# Side-chain substitutions in a minibinder against a DUF1617 domain-containing protein

The site on this DUF1617 domain-containing protein mixes nonpolar side chains with acidic and basic ones across helices, strands and loops. A binder has to fit this uneven surface while compensating for the water it displaces from polar groups. All structures and binding effects here are predicted from computer models, not measured.

Target sequence: MKIEFYNAELKPMIEMLMGVKAKGRNSRAVSKFVKLVSAKFETYAKDEQELLKEYCLVDDSGELVTTTKEGNTFVSWLSGKQSEAVIAQNELANEKNVIDLTEYEPHLKHLIVALDESDAFLSGVEAQLYDLLLDKLEDIENKGGKKYEN

Starting minibinder, 85 residues: NNGNYDEDGTHYRAKYFSAEEVRKMYEFFLNLMKEDGASEEDLAELKRLIDQLLAASKAGDAVKAYEILRKILELNERVAREAAQ

Each step makes one substitution in the template, the best binder so far, and is compared with it.

Step 1. Glu77 to Leu replaces a helix 3 residue that forms a salt bridge with target Lys35. If it is introduced, binding is predicted to weaken greatly, and Glu77 stays. Leucine rests against target Ser31 and Lys32, but these contacts apparently cannot replace the charge pair on such a basic surface.

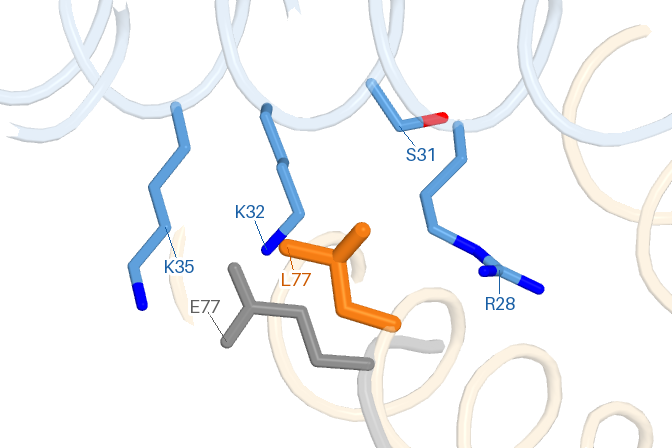
Glu77 to Leu, with the old side chain gray, the new one orange, and target Arg28, Ser31, Lys32 and Lys35 blue. Dashes in these pictures mark polar contacts in a single prediction; some don't hold up in repeat predictions, and the text doesn't count them.

Step 2. Lys24 to Tyr alters a helix 1 residue that pairs with target Glu126 and hydrogen-bonds to the backbone of target Glu15. Predicted affinity decreases relative to the template, which is kept. Tyrosine only grazes target Met18, so the loss of both polar interactions is the likely cost.

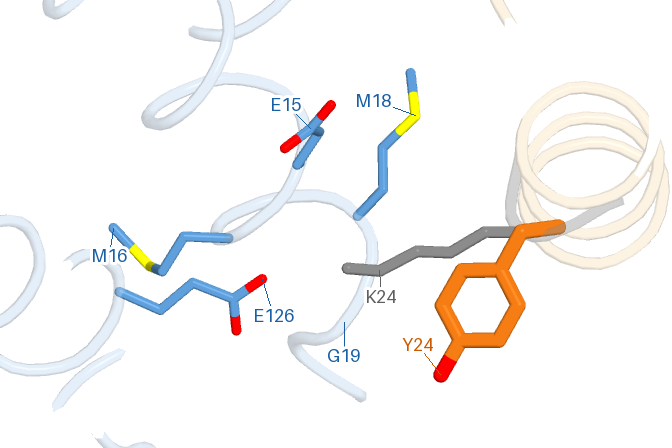
Lys24 to Tyr, with target Glu15, Met18 and Glu126.

Step 3. Ala14 to Leu enlarges a loop residue that touches target Thr73. It would seem that this leaves modelled affinity higher, and the variant becomes the template. Leu14 contacts target Val75 and forms a main-chain hydrogen bond with Thr73, while binder Thr10 and His11 gain hydrogen bonds to target Trp77 and Ser76, respectively. The larger nonpolar group probably steadies this segment along the target strand.

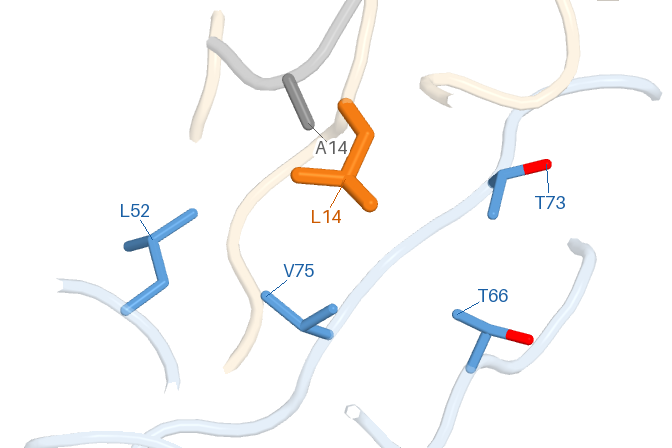
Ala14 to Leu, with target Leu52, Thr66, Thr73 and Val75.

Step 4. Tyr12 to Thr changes a strand residue that lies against target Leu52, Val75 and Trp77, pairs its backbone with Val75 and hydrogen-bonds to target Gln89. Introduced into the binder, it gives a lower predicted affinity and is dropped. Threonine just reaches target Thr73, the binder shifts, and its Thr10 and His11 lose the hydrogen bonds gained in step 3. This disturbed pairing may matter more than the missing ring itself.

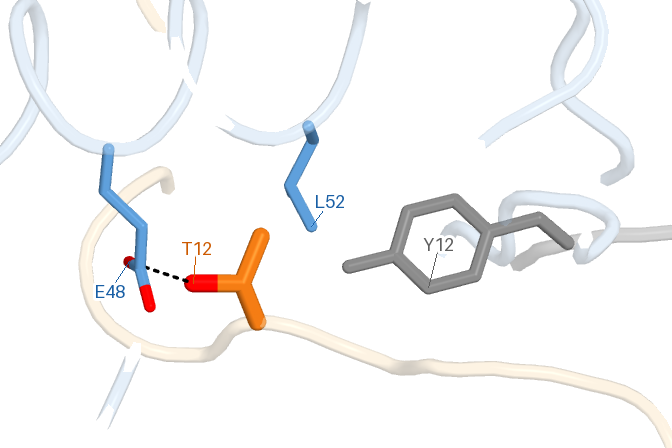
Tyr12 to Thr, with the old binder laid onto the new pose beside target Glu48 and Leu52.

Step 5. Tyr66 to Ala trims a helix 3 residue that leans on target Glu42. Where this substitution is made, computed affinity climbs sharply, and Ala66 is carried forward. Alanine meets target Phe41 as well as Glu42. Binder Val63 and Leu69 now reach target Gln49 and Ile14, respectively, although binder Glu35 leaves target Lys23. Removing the bulky ring plausibly lets helix 3 sit closer to the target.

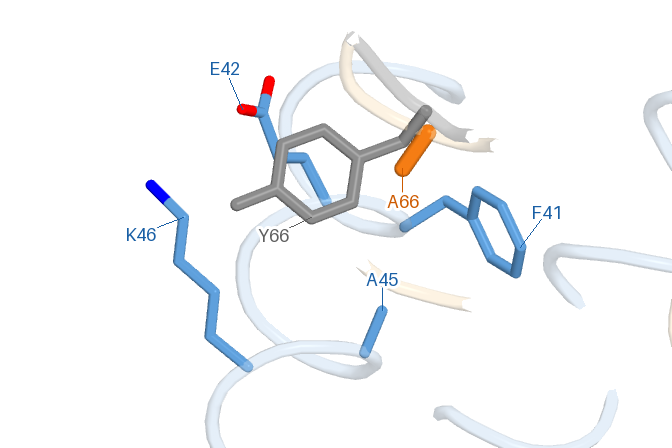
Tyr66 to Ala, with target Phe41, Glu42, Ala45 and Lys46.

Step 6. Thr10 to Lys adds a charge at a loop position whose backbone pairs with that of target Trp77. When it is introduced, the complex is predicted to be about as tight, and the template stands. The hydrogen bond persists, probably because it needs no particular side chain. Binder Asn76 gains a hydrogen bond to target Ser31 without evident benefit.

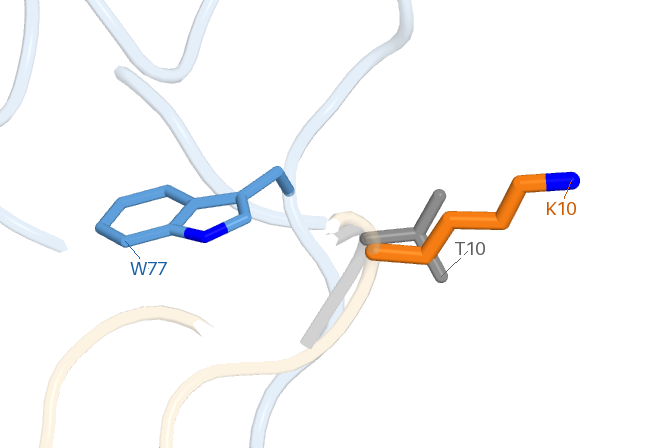
Thr10 to Lys, with target Trp77.

Step 7. Glu67 to Pro removes a helix 3 carboxylate lying near the like charge of target Glu42. If it is introduced, binding is expected to weaken, so Glu67 stays. Proline has no stable target contact. Binder Tyr16 gains a backbone hydrogen bond to target Lys11, but binder Val63, Ala66 and Leu69 lose contact with target Lys46, Phe41 and Ile14, respectively. Proline lacks an amide hydrogen and probably distorts the helix, outweighing any relief of repulsion.

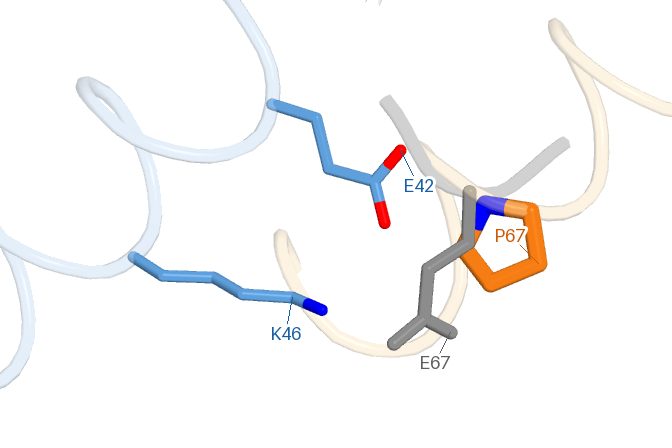
Glu67 to Pro, with target Glu42 and Lys46.

Step 8. Tyr12 to Asn replaces the strand residue that engages target Leu52, Val75, Trp77 and Gln89. Predicted affinity roughly matches that of the template, which retains tyrosine. Asparagine only brushes target Leu52, Thr73, Phe74 and Val75, so its contacts do not explain the tolerance. Unlike threonine, it leaves the pose and neighbouring hydrogen bonds in place, though the two were tested on different templates.

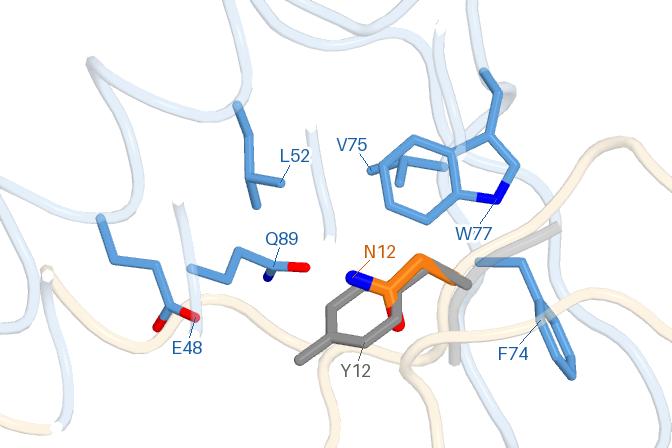
Tyr12 to Asn, with target Leu52, Phe74, Val75, Trp77 and Gln89.

Step 9. Asn2 to Tyr changes a loop residue in marginal contact with target Glu48. This would seem to leave modelled affinity where it was, and the template is unchanged. Tyrosine finds no lasting partner, suggesting that this position contributes little to the interface.

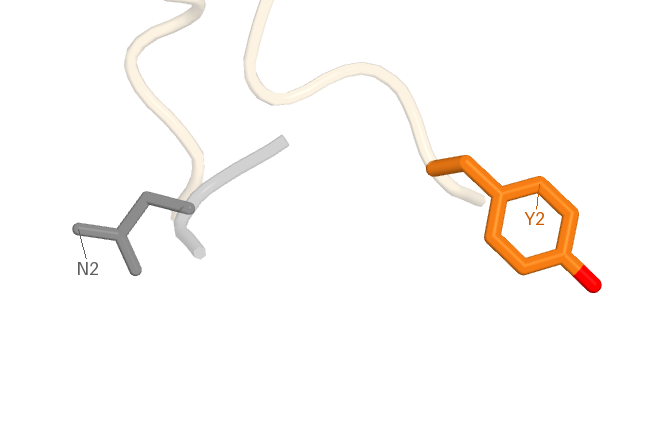
Asn2 to Tyr, with the old binder laid onto the new pose and no target residue near enough to draw.

Step 10. Ala80 to Ser adds a hydroxyl to a helix 3 residue that skims target Arg28. Introduced into the binder, it gives a computed affinity that is essentially conserved, and it is not adopted. Serine hydrogen-bonds to Arg28, and binder Leu32 and Asn76 gain contacts with target Ser27 and Ser31, respectively. The cost of desolvating the hydroxyl, or serine's lower helix propensity, may offset these gains.

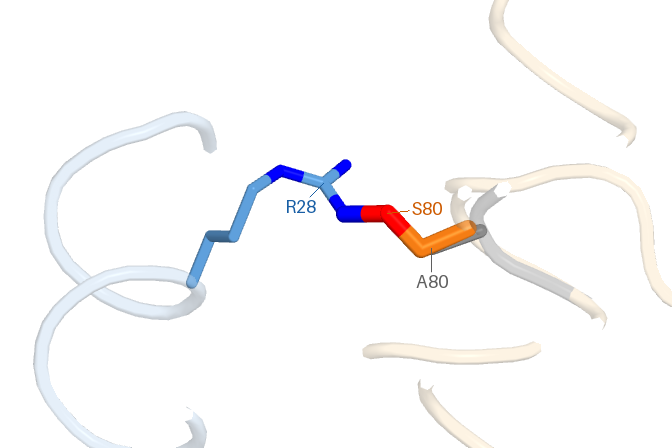
Ala80 to Ser, with target Arg28.

Step 11. Arg70 to His shortens a helix 3 residue that lies along target Glu42 and forms a salt bridge with it. Where this substitution is made, predicted affinity falls, and Arg70 stays. Histidine makes only a glancing contact with target Lys35, and binder Val63 loses target Gln49. Being shorter and mostly neutral, histidine probably cannot supply the charge pairing, and new contacts along binder helix 1 do not appear to compensate.

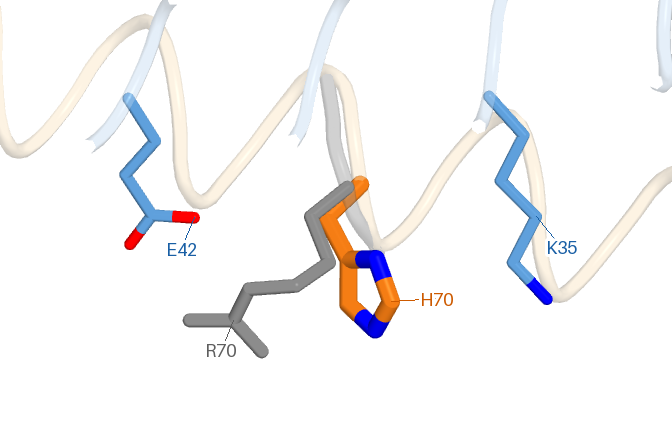
Arg70 to His, with target Lys35 and Glu42.

Step 12. Tyr16 to Val changes a loop residue resting on target Phe41. When it is introduced, the modelled complex is tighter, and the variant becomes the template. Val16 gives up that contact and makes a backbone hydrogen bond to target Lys11. The smaller side chain may help the loop settle, but tyrosine forms this bond in some earlier models, so the contacts explain the gain only partly.

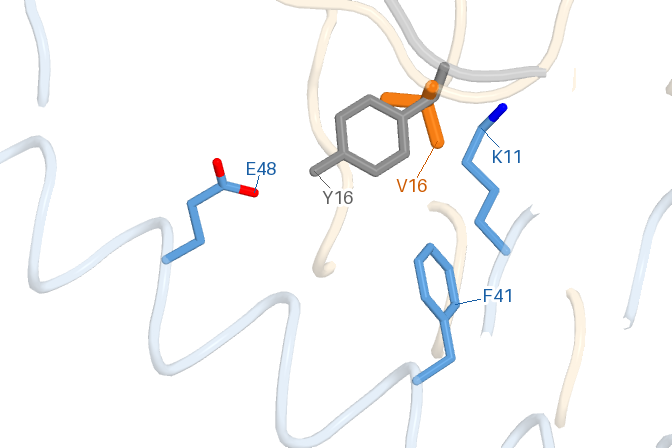
Tyr16 to Val, with target Lys11, Phe41 and Glu48.

Step 13. Glu21 to Asp shortens a helix 1 residue that forms a salt bridge with target Lys11 while touching the like-charged target Glu15. If it is introduced, binding is predicted to stay about the same, and Glu21 remains. Aspartate loses the bridge, still touches Glu15 and also lies near target Glu126. These contacts look less favorable and do not account for the neutral result.

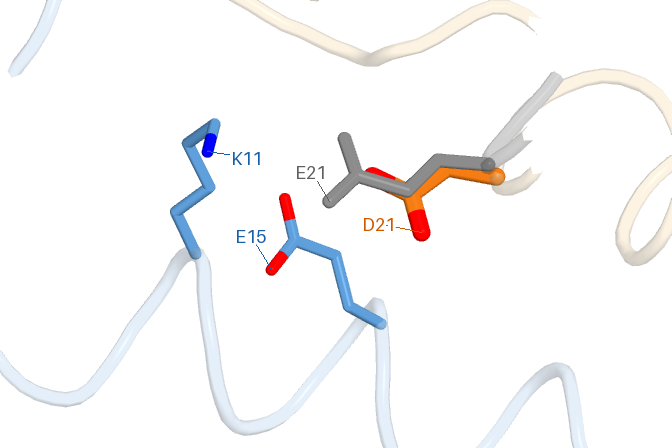
Glu21 to Asp, with target Lys11 and Glu15.

Step 14. Val63 to Tyr enlarges a helix 3 residue seated against target Ala45, Lys46 and Gln49. Computed affinity is about level with the template, which is kept. Tyrosine covers target Glu42, Ala45 and Lys46. Binder Asp61 gains a hydrogen bond to target Gln49, while binder Tyr5 leaves target Gln82, suggesting an even exchange of contacts.

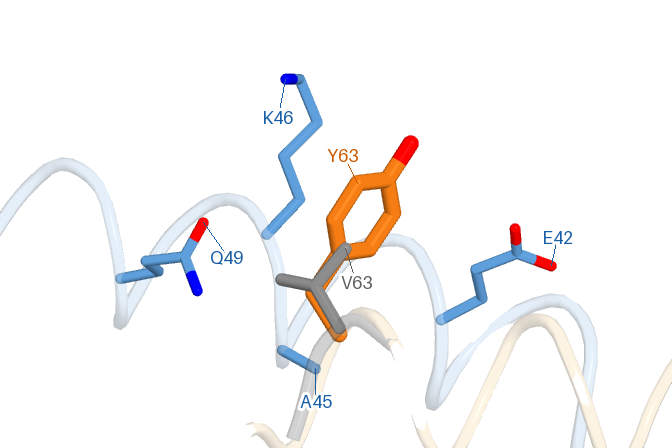
Val63 to Tyr, with target Glu42, Ala45, Lys46 and Gln49.

Step 15. Glu21 to Ala removes the helix 1 carboxylate that pairs with target Lys11 and adjoins target Glu15. It would seem that predicted affinity remains where it was, and the template stands. Alanine still touches Glu15, and binder Phe17 and Lys24 gain contacts with target Ile14 and Met18, respectively. Together with the aspartate variant, this suggests that the bridge to Lys11 has little net value.

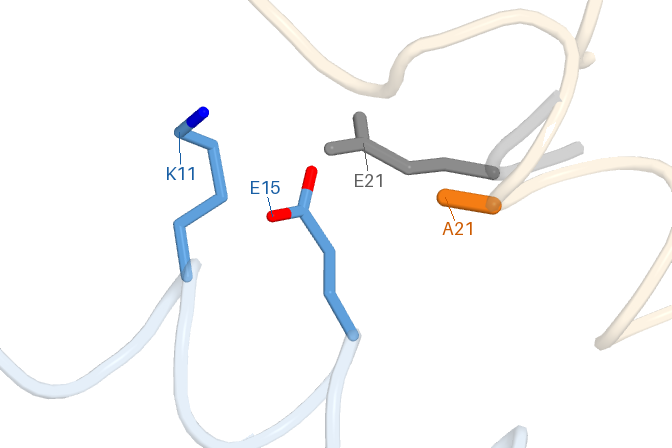
Glu21 to Ala, with target Lys11 and Glu15.

Step 16. Glu67 to Asp shortens the helix 3 acid near target Glu42. Introduced into the binder, it gives a modelled affinity that is largely conserved, and Glu67 is retained. The like charges remain close, and binder Tyr12 adds contacts with target Glu48 and Gln89. This tolerance is consistent with proline's penalty arising from the backbone.

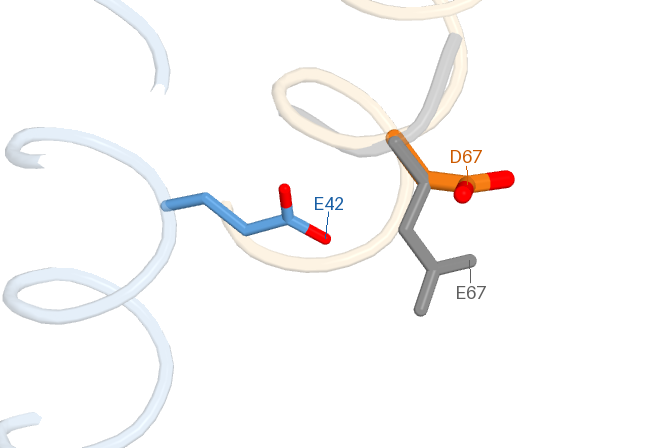
Glu67 to Asp, with target Glu42.

The best design combines Ala14 to Leu, Tyr66 to Ala and Tyr16 to Val. It is predicted to bind far better than the start, and its interface is modelled with confidence.

Final sequence: NNGNYDEDGTHYRLKVFSAEEVRKMYEFFLNLMKEDGASEEDLAELKRLIDQLLAASKAGDAVKAAEILRKILELNERVAREAAQ

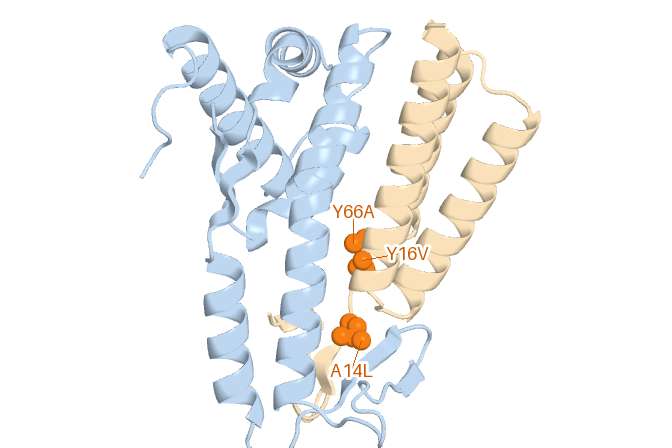
The whole final complex, with the target pale blue, the binder pale orange and side chains that differ from the start as orange spheres.

For this target, the predictions favor a binder with a small residue at position 66, facing target Phe41 and Glu42, a larger aliphatic one such as leucine at 14, against target Val75, and valine over tyrosine at 16. They also favor an acid at binder position 77 for target Lys35, arginine at 70 for target Glu42, and lysine over tyrosine at 24, although that lysine's initial contacts are absent from the final model. Binder positions 10, 12 and 14 supply backbone pairing with the target. Binder Met25, Phe28 and Phe29 provide nonpolar cover for target Met18, and binder Asp36 pairs with target Arg28, but these remain untested.

Binder positions 2, 10, 21, 63 and 80 tolerate the substitutions tried. The predictions disfavor proline at 67 within helix 3, threonine at 12 even though asparagine is tolerated, and giving up the charge pairs at 70 and 77.